The problem at this site was how to cover a surface where charged side chains, many of them lysines and arginines, lay among tyrosines and isoleucines. Charges need partners or water, while rings and hydrocarbon tend to prefer burial. The target was a MerR family transcriptional regulator from Eubacteriales, possibly just one domain of it.

Target: MYKIGQFSILCRTPIKTLRYYDEINLLKPEKVDECTNYRLYTTNQLIQIHYINSLRQIGFSIKDIKSIMSGHDVGLILNSKKSELQKELIEINNKLSKLNFILDEKEEKVLMEYQAVIKNTPECIVYSKKMILPNGSSP

Starting minibinder: MSVEEILEETARRYGRRLHEASKEIGKDLSEDSNEYVDRFIEVADALVKLGMAEIIARAGPPPELYDSLDDRLFSLVYRYAKKLGEEEAAQ

The binder met the target mainly through its second and third helices, and every substitution below was in the binder. All structures and binding changes here were computed, not measured.

## Round 1: positions 67 and 71

Asp67→Glu and Asp71→Thr both fell in helix 3. Asp67 had hydrogen-bonded to target Tyr38, and Asp71 had formed salt bridges with target Arg19 and Arg39. Per the model, the pair probably lowered affinity sharply. No reliable pose emerged, though removing an acid from between arginines was a plausible cause.

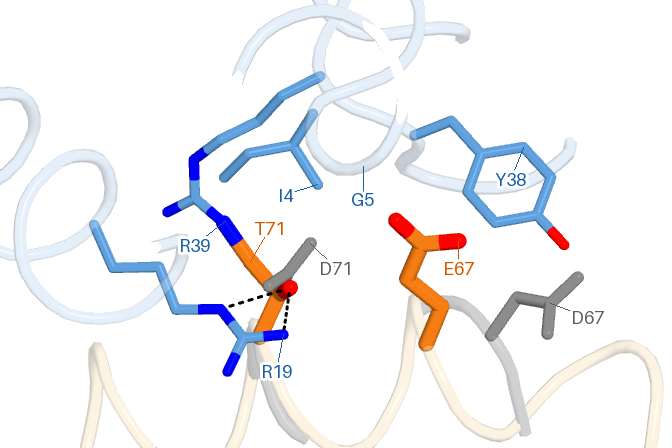
Asp67→Glu and Asp71→Thr near target Arg19, Tyr38 and Arg39, with old side chains gray, new ones orange and target residues blue. Each close-up shows one of several predicted models, with close polar atoms joined by dashes; the description keeps to bonds found in a majority of the models.

## Round 2: positions 41, 70 and 75

Next came Ile41→Phe, Asp70→Ile and Ser75→Thr. On the target, Ile41 had rested against Lys16, Thr17 and Tyr20, Asp70 had paired with Arg19, and Ser75 had hydrogen-bonded to Glu23 and Arg39. The mutant's predicted binding was greatly diminished. Its placement was uncertain, so crowding and lost charge remained guesses.

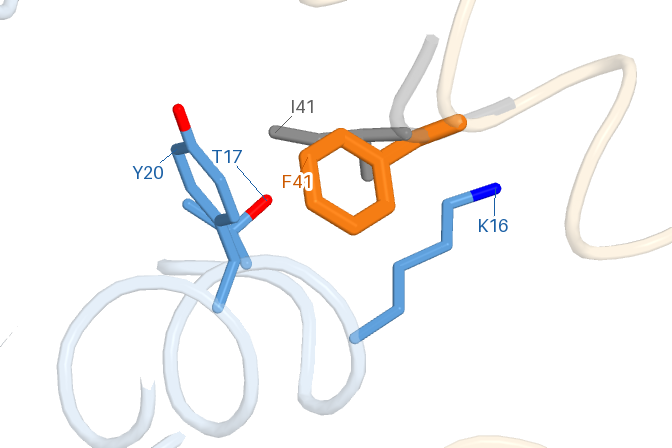
Ile41→Phe beside target Lys16, Thr17 and Tyr20.

## Round 3: positions 41, 42 and 71

Ile41→Glu, Glu42→Gln and Asp71→Ser altered the isoleucine against target Tyr20, the acid paired with target Lys16, and the acid between the target's arginines. Owing to these substitutions, the modelled complex weakened severely and had no dependable geometry. Burying a charge or neutralizing either acid could have been responsible.

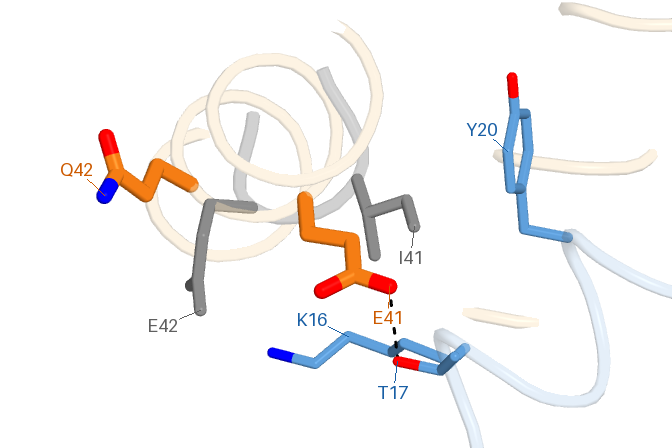
Ile41→Glu and Glu42→Gln with target Lys16, Thr17 and Tyr20.

## Round 4: positions 32 and 45

Asp32→Ile changed a loop residue that grazed target Ser61 and Ile62, and Asp45→Tyr changed one lying against target Lys16. The model suggested that affinity probably fell. It could not place the binder convincingly, leaving the cause open.

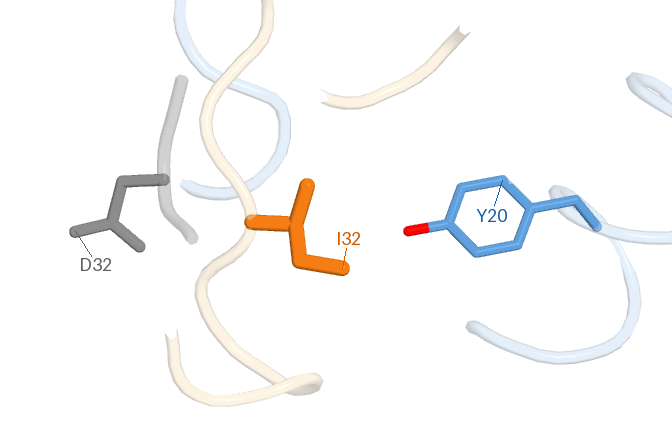
Asp32→Ile, shown with target Tyr20.

## Round 5: positions 74 and 78

Phe74→Tyr and Tyr78→Asp replaced rings in helix 3. Phe74 had covered target Arg19, Tyr20 and Glu23, while Tyr78 had leaned on Glu23. Predicted binding was much diminished in this mutant. There was no trustworthy pose, but an aspartate near Glu23 might have been repelled.

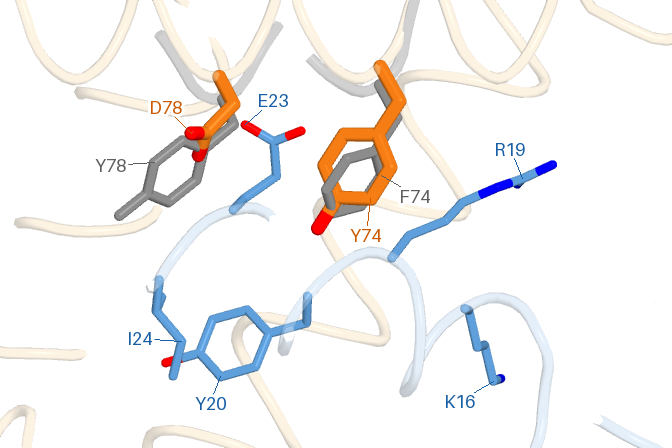
Phe74→Tyr and Tyr78→Asp near target Arg19, Tyr20, Glu23 and Ile24.

## Round 6: positions 42, 70 and 78

Glu42→Asp and Asp70→Glu resized the acids paired with target Lys16 and Arg19, respectively, and Tyr78→Met replaced the ring against target Glu23. With these substitutions, the computed complex strengthened, and all were carried forward.

The salt bridges survived, and Glu70 also lay along Arg19. Met78 reached target Tyr20 as well as Glu23, although binder Phe74 lost touch with Glu23. Extra packing with no loss of charge probably helped, but no single substitution could be credited.

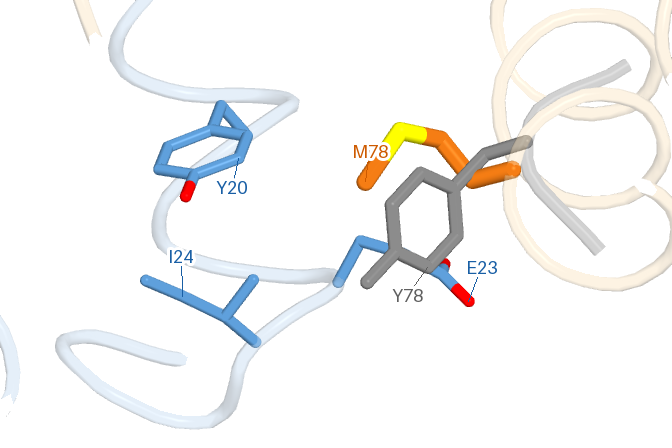
Tyr78→Met beside target Tyr20, Glu23 and Ile24.

## Round 7: positions 45, 70 and 79

The best design so far, from round 6, received Asp45→Glu, Glu70→Gln and Arg79→Met. Asp45 had touched target Lys16, while Glu70 and Arg79 had paired with target Arg19 and Glu23, respectively. Per the model, affinity probably dropped steeply.

Glu45 gained a salt bridge to Lys16, but Gln70 only hydrogen-bonded to Arg19, Met79 made no lasting contact, and binder Asp71 stopped packing against target Arg39. The lost charge pairs apparently outweighed the gain.

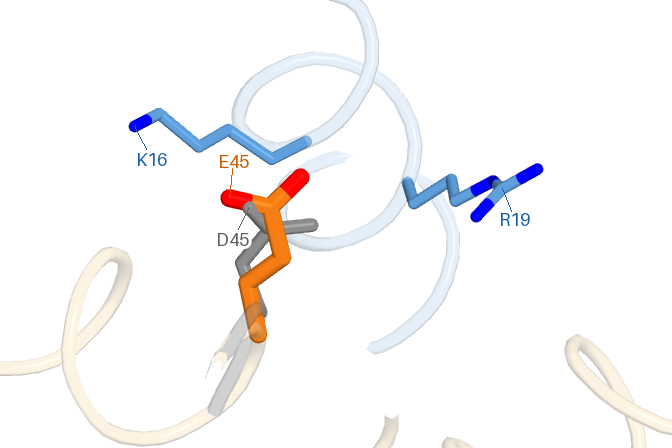
Asp45→Glu with target Lys16 and Arg19.

## Round 8: positions 67 and 68

Asp67→Glu was tried with Ser68→Pro. By now Asp67 only brushed target Arg19, and Ser68 skimmed target Thr36 and Asn37. The mutant's predicted binding was enhanced, and both substitutions were kept.

Glu67 settled against target Ile4 and Tyr38, Pro68 against Asn37 and Tyr38, and binder Arg79 added packing with target Glu23. Glutamate's reach and proline's rigid ring plausibly filled out this edge. Since Glu67 also appeared in round 1, threonine at 71 became the likelier culprit there.

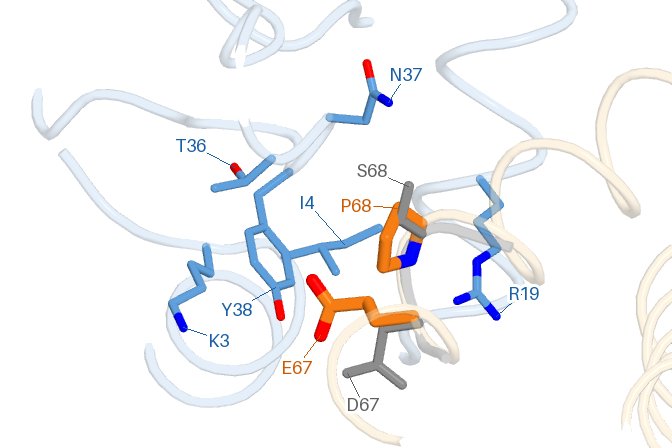
Asp67→Glu and Ser68→Pro near target Ile4, Asn37 and Tyr38.

## Round 9: positions 60 and 71

Gly60→Asn changed a loop residue with no stable target contact, and Asp71→Thr replaced the acid bridging target Arg19 and Arg39. Owing to the pair, the predicted complex weakened.

Thr71 touched both arginines and hydrogen-bonded to Arg19, but could not offset their charge. That seemed the likely cost, although Asn60, still off the interface, might have strained its loop.

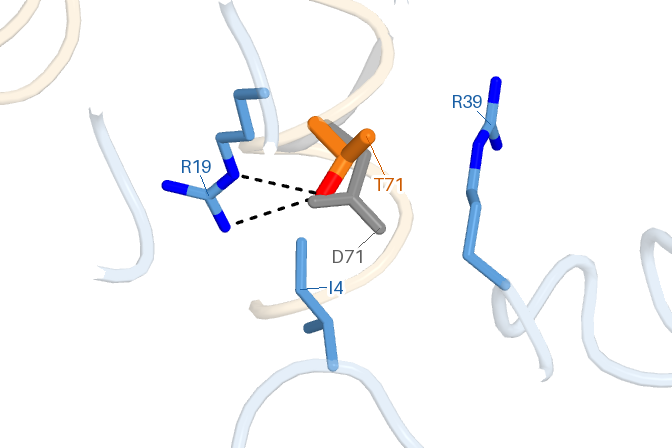
Asp71→Thr with target Ile4, Arg19 and Arg39.

## Round 10: positions 67 and 70

Glu67→Asp and Glu70→Asp shortened the acids lying against target Ile4 and Tyr38, and against target Arg19, respectively. The model indicated a probable large loss of affinity.

Asp67 lost its hold, and Asp70 kept its salt bridge without the packing. Binder Glu64 and Pro68 also let go of Tyr38, and easing a like-charge approach between binder Lys49 and Arg19 evidently did not compensate. With charge unchanged, side-chain length appeared to matter at one or both positions.

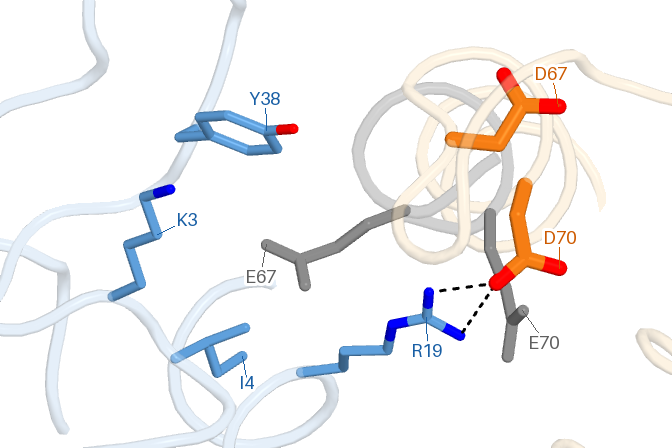
Glu67→Asp and Glu70→Asp near target Ile4, Arg19 and Tyr38.

## Round 11: positions 40 and 71

Phe40→Leu replaced a ring resting on target Tyr20, while Asp71→Thr again replaced the partner of target Arg19 and Arg39. This mutant showed diminished binding in the prediction.

Leu40 fell short of Tyr20, and Thr71 again offered a hydrogen bond in place of salt bridges. Either loss could have counted, even though binder Lys49 no longer crowded Arg19.

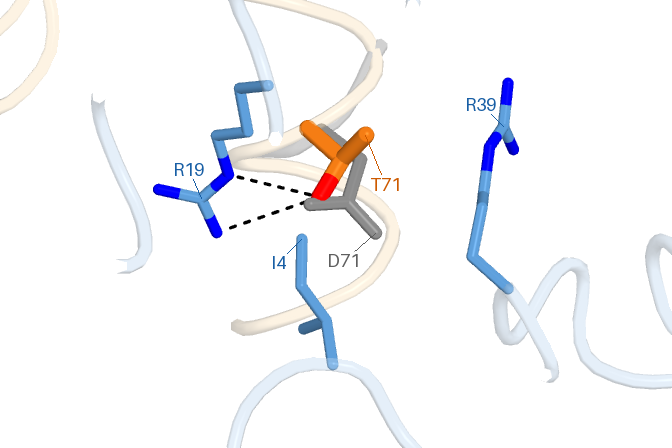
Asp71→Thr beside target Ile4, Arg19 and Arg39.

## Round 12: positions 43 and 53

Val43→Ala and Ala53→Arg changed helix 2 residues that had no persistent contact with the target. With them, the modelled complex strengthened, and this became the best design so far.

Neither new residue engaged the target, so contacts did not explain the result. An effect on the binder's own fold was possible.

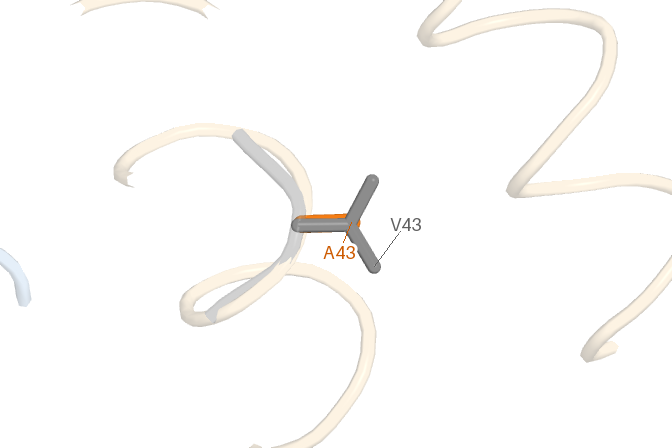
Val43→Ala, with no target residue close enough to be drawn.

## Round 13: positions 32 and 34

Asp32→Asn came with Asn34→Glu. Asp32 had lightly touched target Ser61 and Ile62, and Asn34 had hydrogen-bonded to target Arg56 and the backbone of Phe60. Per the model, the pair probably reduced affinity.

Asn32 just brushed Ser61, and Glu34 only grazed Arg56 despite its opposite charge. Asparagine's short amide, which can both donate and accept hydrogen bonds, probably fitted position 34 better.

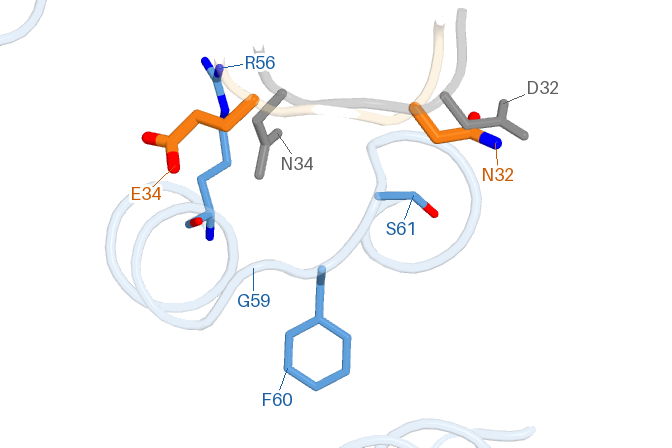
Asp32→Asn and Asn34→Glu near target Arg56, Phe60 and Ser61.

## Round 14: positions 29, 41 and 75

Leu29→Val, Ile41→Leu and Ser75→Thr were combined. Leu29 had sat off the interface, Ile41 against target Lys16, Thr17 and Tyr20, and Ser75 within hydrogen-bonding reach of target Glu23. The mutant's computed binding was diminished.

Val29 stayed clear, Leu41 kept only Tyr20, and Thr75 lost the hydrogen bond. Binder Phe40 also slipped off Tyr20, and Met78 off Glu23. Even these conservative changes of shape seemed to disturb the fit.

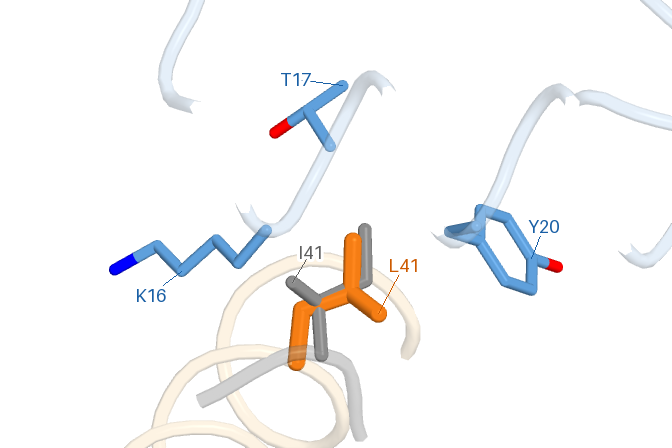
Ile41→Leu with target Lys16, Thr17 and Tyr20.

## Round 15: positions 40 and 74

Phe40→His and Phe74→Ile replaced the rings flanking target Tyr20, of which Phe74 also covered target Arg19. Owing to the pair, the predicted complex weakened greatly.

His40 still lay against Tyr20 and added a hydrogen bond, but Ile74 reached only Arg19. Binder Glu67 left target Ile4, and Arg79 lost its packing with target Glu23. Losing the broad ring at 74 looked like the larger problem.

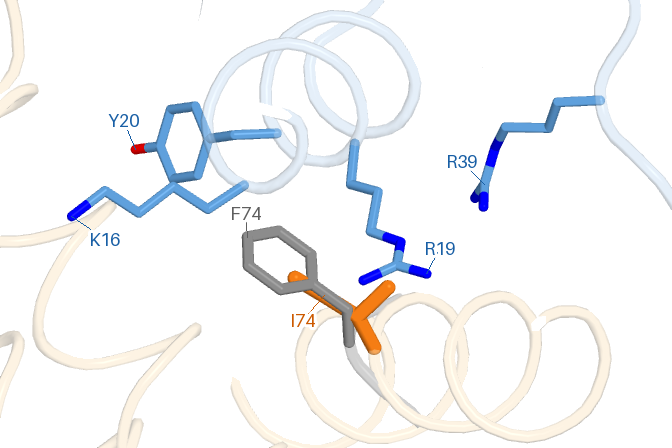
Phe74→Ile near target Lys16, Arg19, Tyr20 and Arg39.

## Round 16: positions 42 and 70

Asp42→Gly and Glu70→Lys replaced the acids paired with target Lys16 and Arg19, respectively. According to the model, affinity probably fell a long way.

Gly42 hardly met Lys16, while Lys70 lay against Arg19, positive beside positive. Lysine had the length to pack there, but presumably brought repulsion with it.

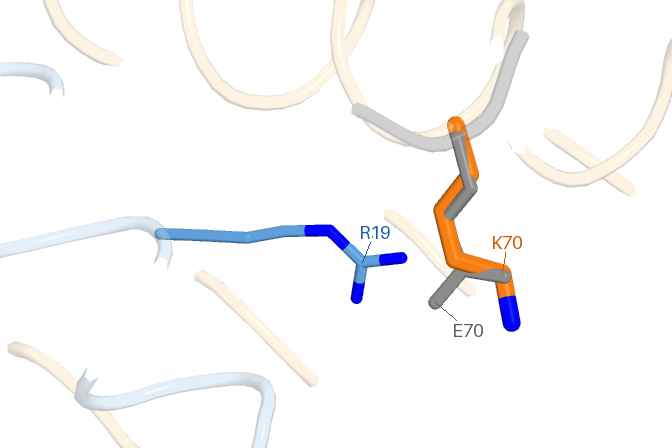
Glu70→Lys beside target Arg19.

## Round 17: positions 40, 67 and 70

Phe40→Leu, Glu67→Lys and Glu70→Lys altered residues touching, in turn, target Tyr20, Ile4 and Tyr38, and Arg19. Predicted binding was heavily diminished in the mutant.

Leu40 missed Tyr20, Lys67 kept only Tyr38, and Lys70 again faced Arg19. Binder Asp32 gained contact with target Ser61, but Glu64 and Pro68 released Tyr38, and Asp71 packed less against target Arg39. Added positive charge probably compounded the poorer packing.

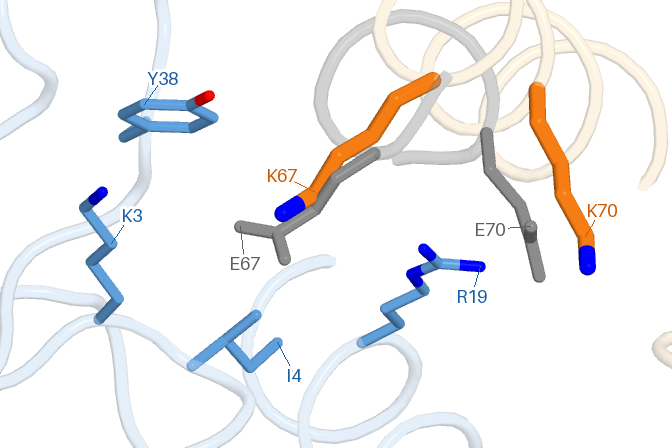
Glu67→Lys and Glu70→Lys near target Lys3, Ile4, Arg19 and Tyr38.

## What the target wanted

The best design overall came from round 12 and carried Glu42→Asp, Val43→Ala, Ala53→Arg, Asp67→Glu, Ser68→Pro, Asp70→Glu and Tyr78→Met. Its interface was modelled with confidence, and its predicted binding was far better than the starting design's.

Final sequence: MSVEEILEETARRYGRRLHEASKEIGKDLSEDSNEYVDRFIDAADALVKLGMREIIARAGPPPELYEPLEDRLFSLVMRYAKKLGEEEAAQ

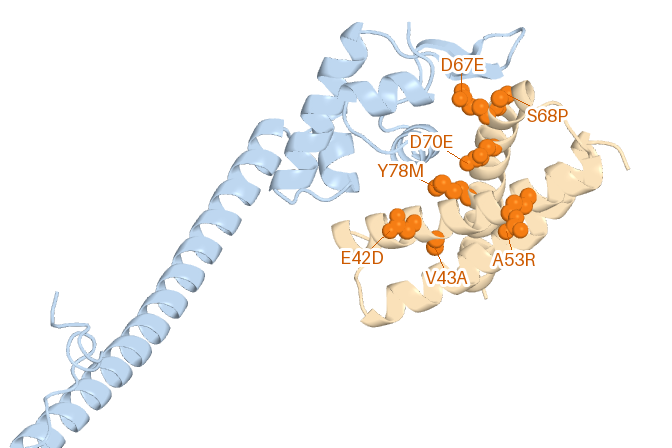
The final complex, with the target pale blue, the binder pale orange and side chains differing from the start as orange spheres.

The predictions favored acids facing the target's positive residues: binder Asp42 at Lys16, Glu70 at Arg19, and Asp71 between Arg19 and Arg39. Binder Asp38, never varied, paired with target Arg56 beside the hydrogen-bonding amide of Asn34. Target Glu23 was served by the binder's small Ser75 and positive Arg79.

Around target Tyr20, the predictions favored nonpolar cover from binder Val37, Phe40, Ile41, Phe74 and Met78. At target Tyr38, they favored Glu67's reach alongside Pro68.

They argued against neutralizing the acids at binder positions 42, 70 and 71, putting lysine opposite target Arg19, shortening the glutamates at 67 and 70, or reshaping the side chains at 40, 41 and 74. Because substitutions always came in groups, these preferences were inferences from combinations.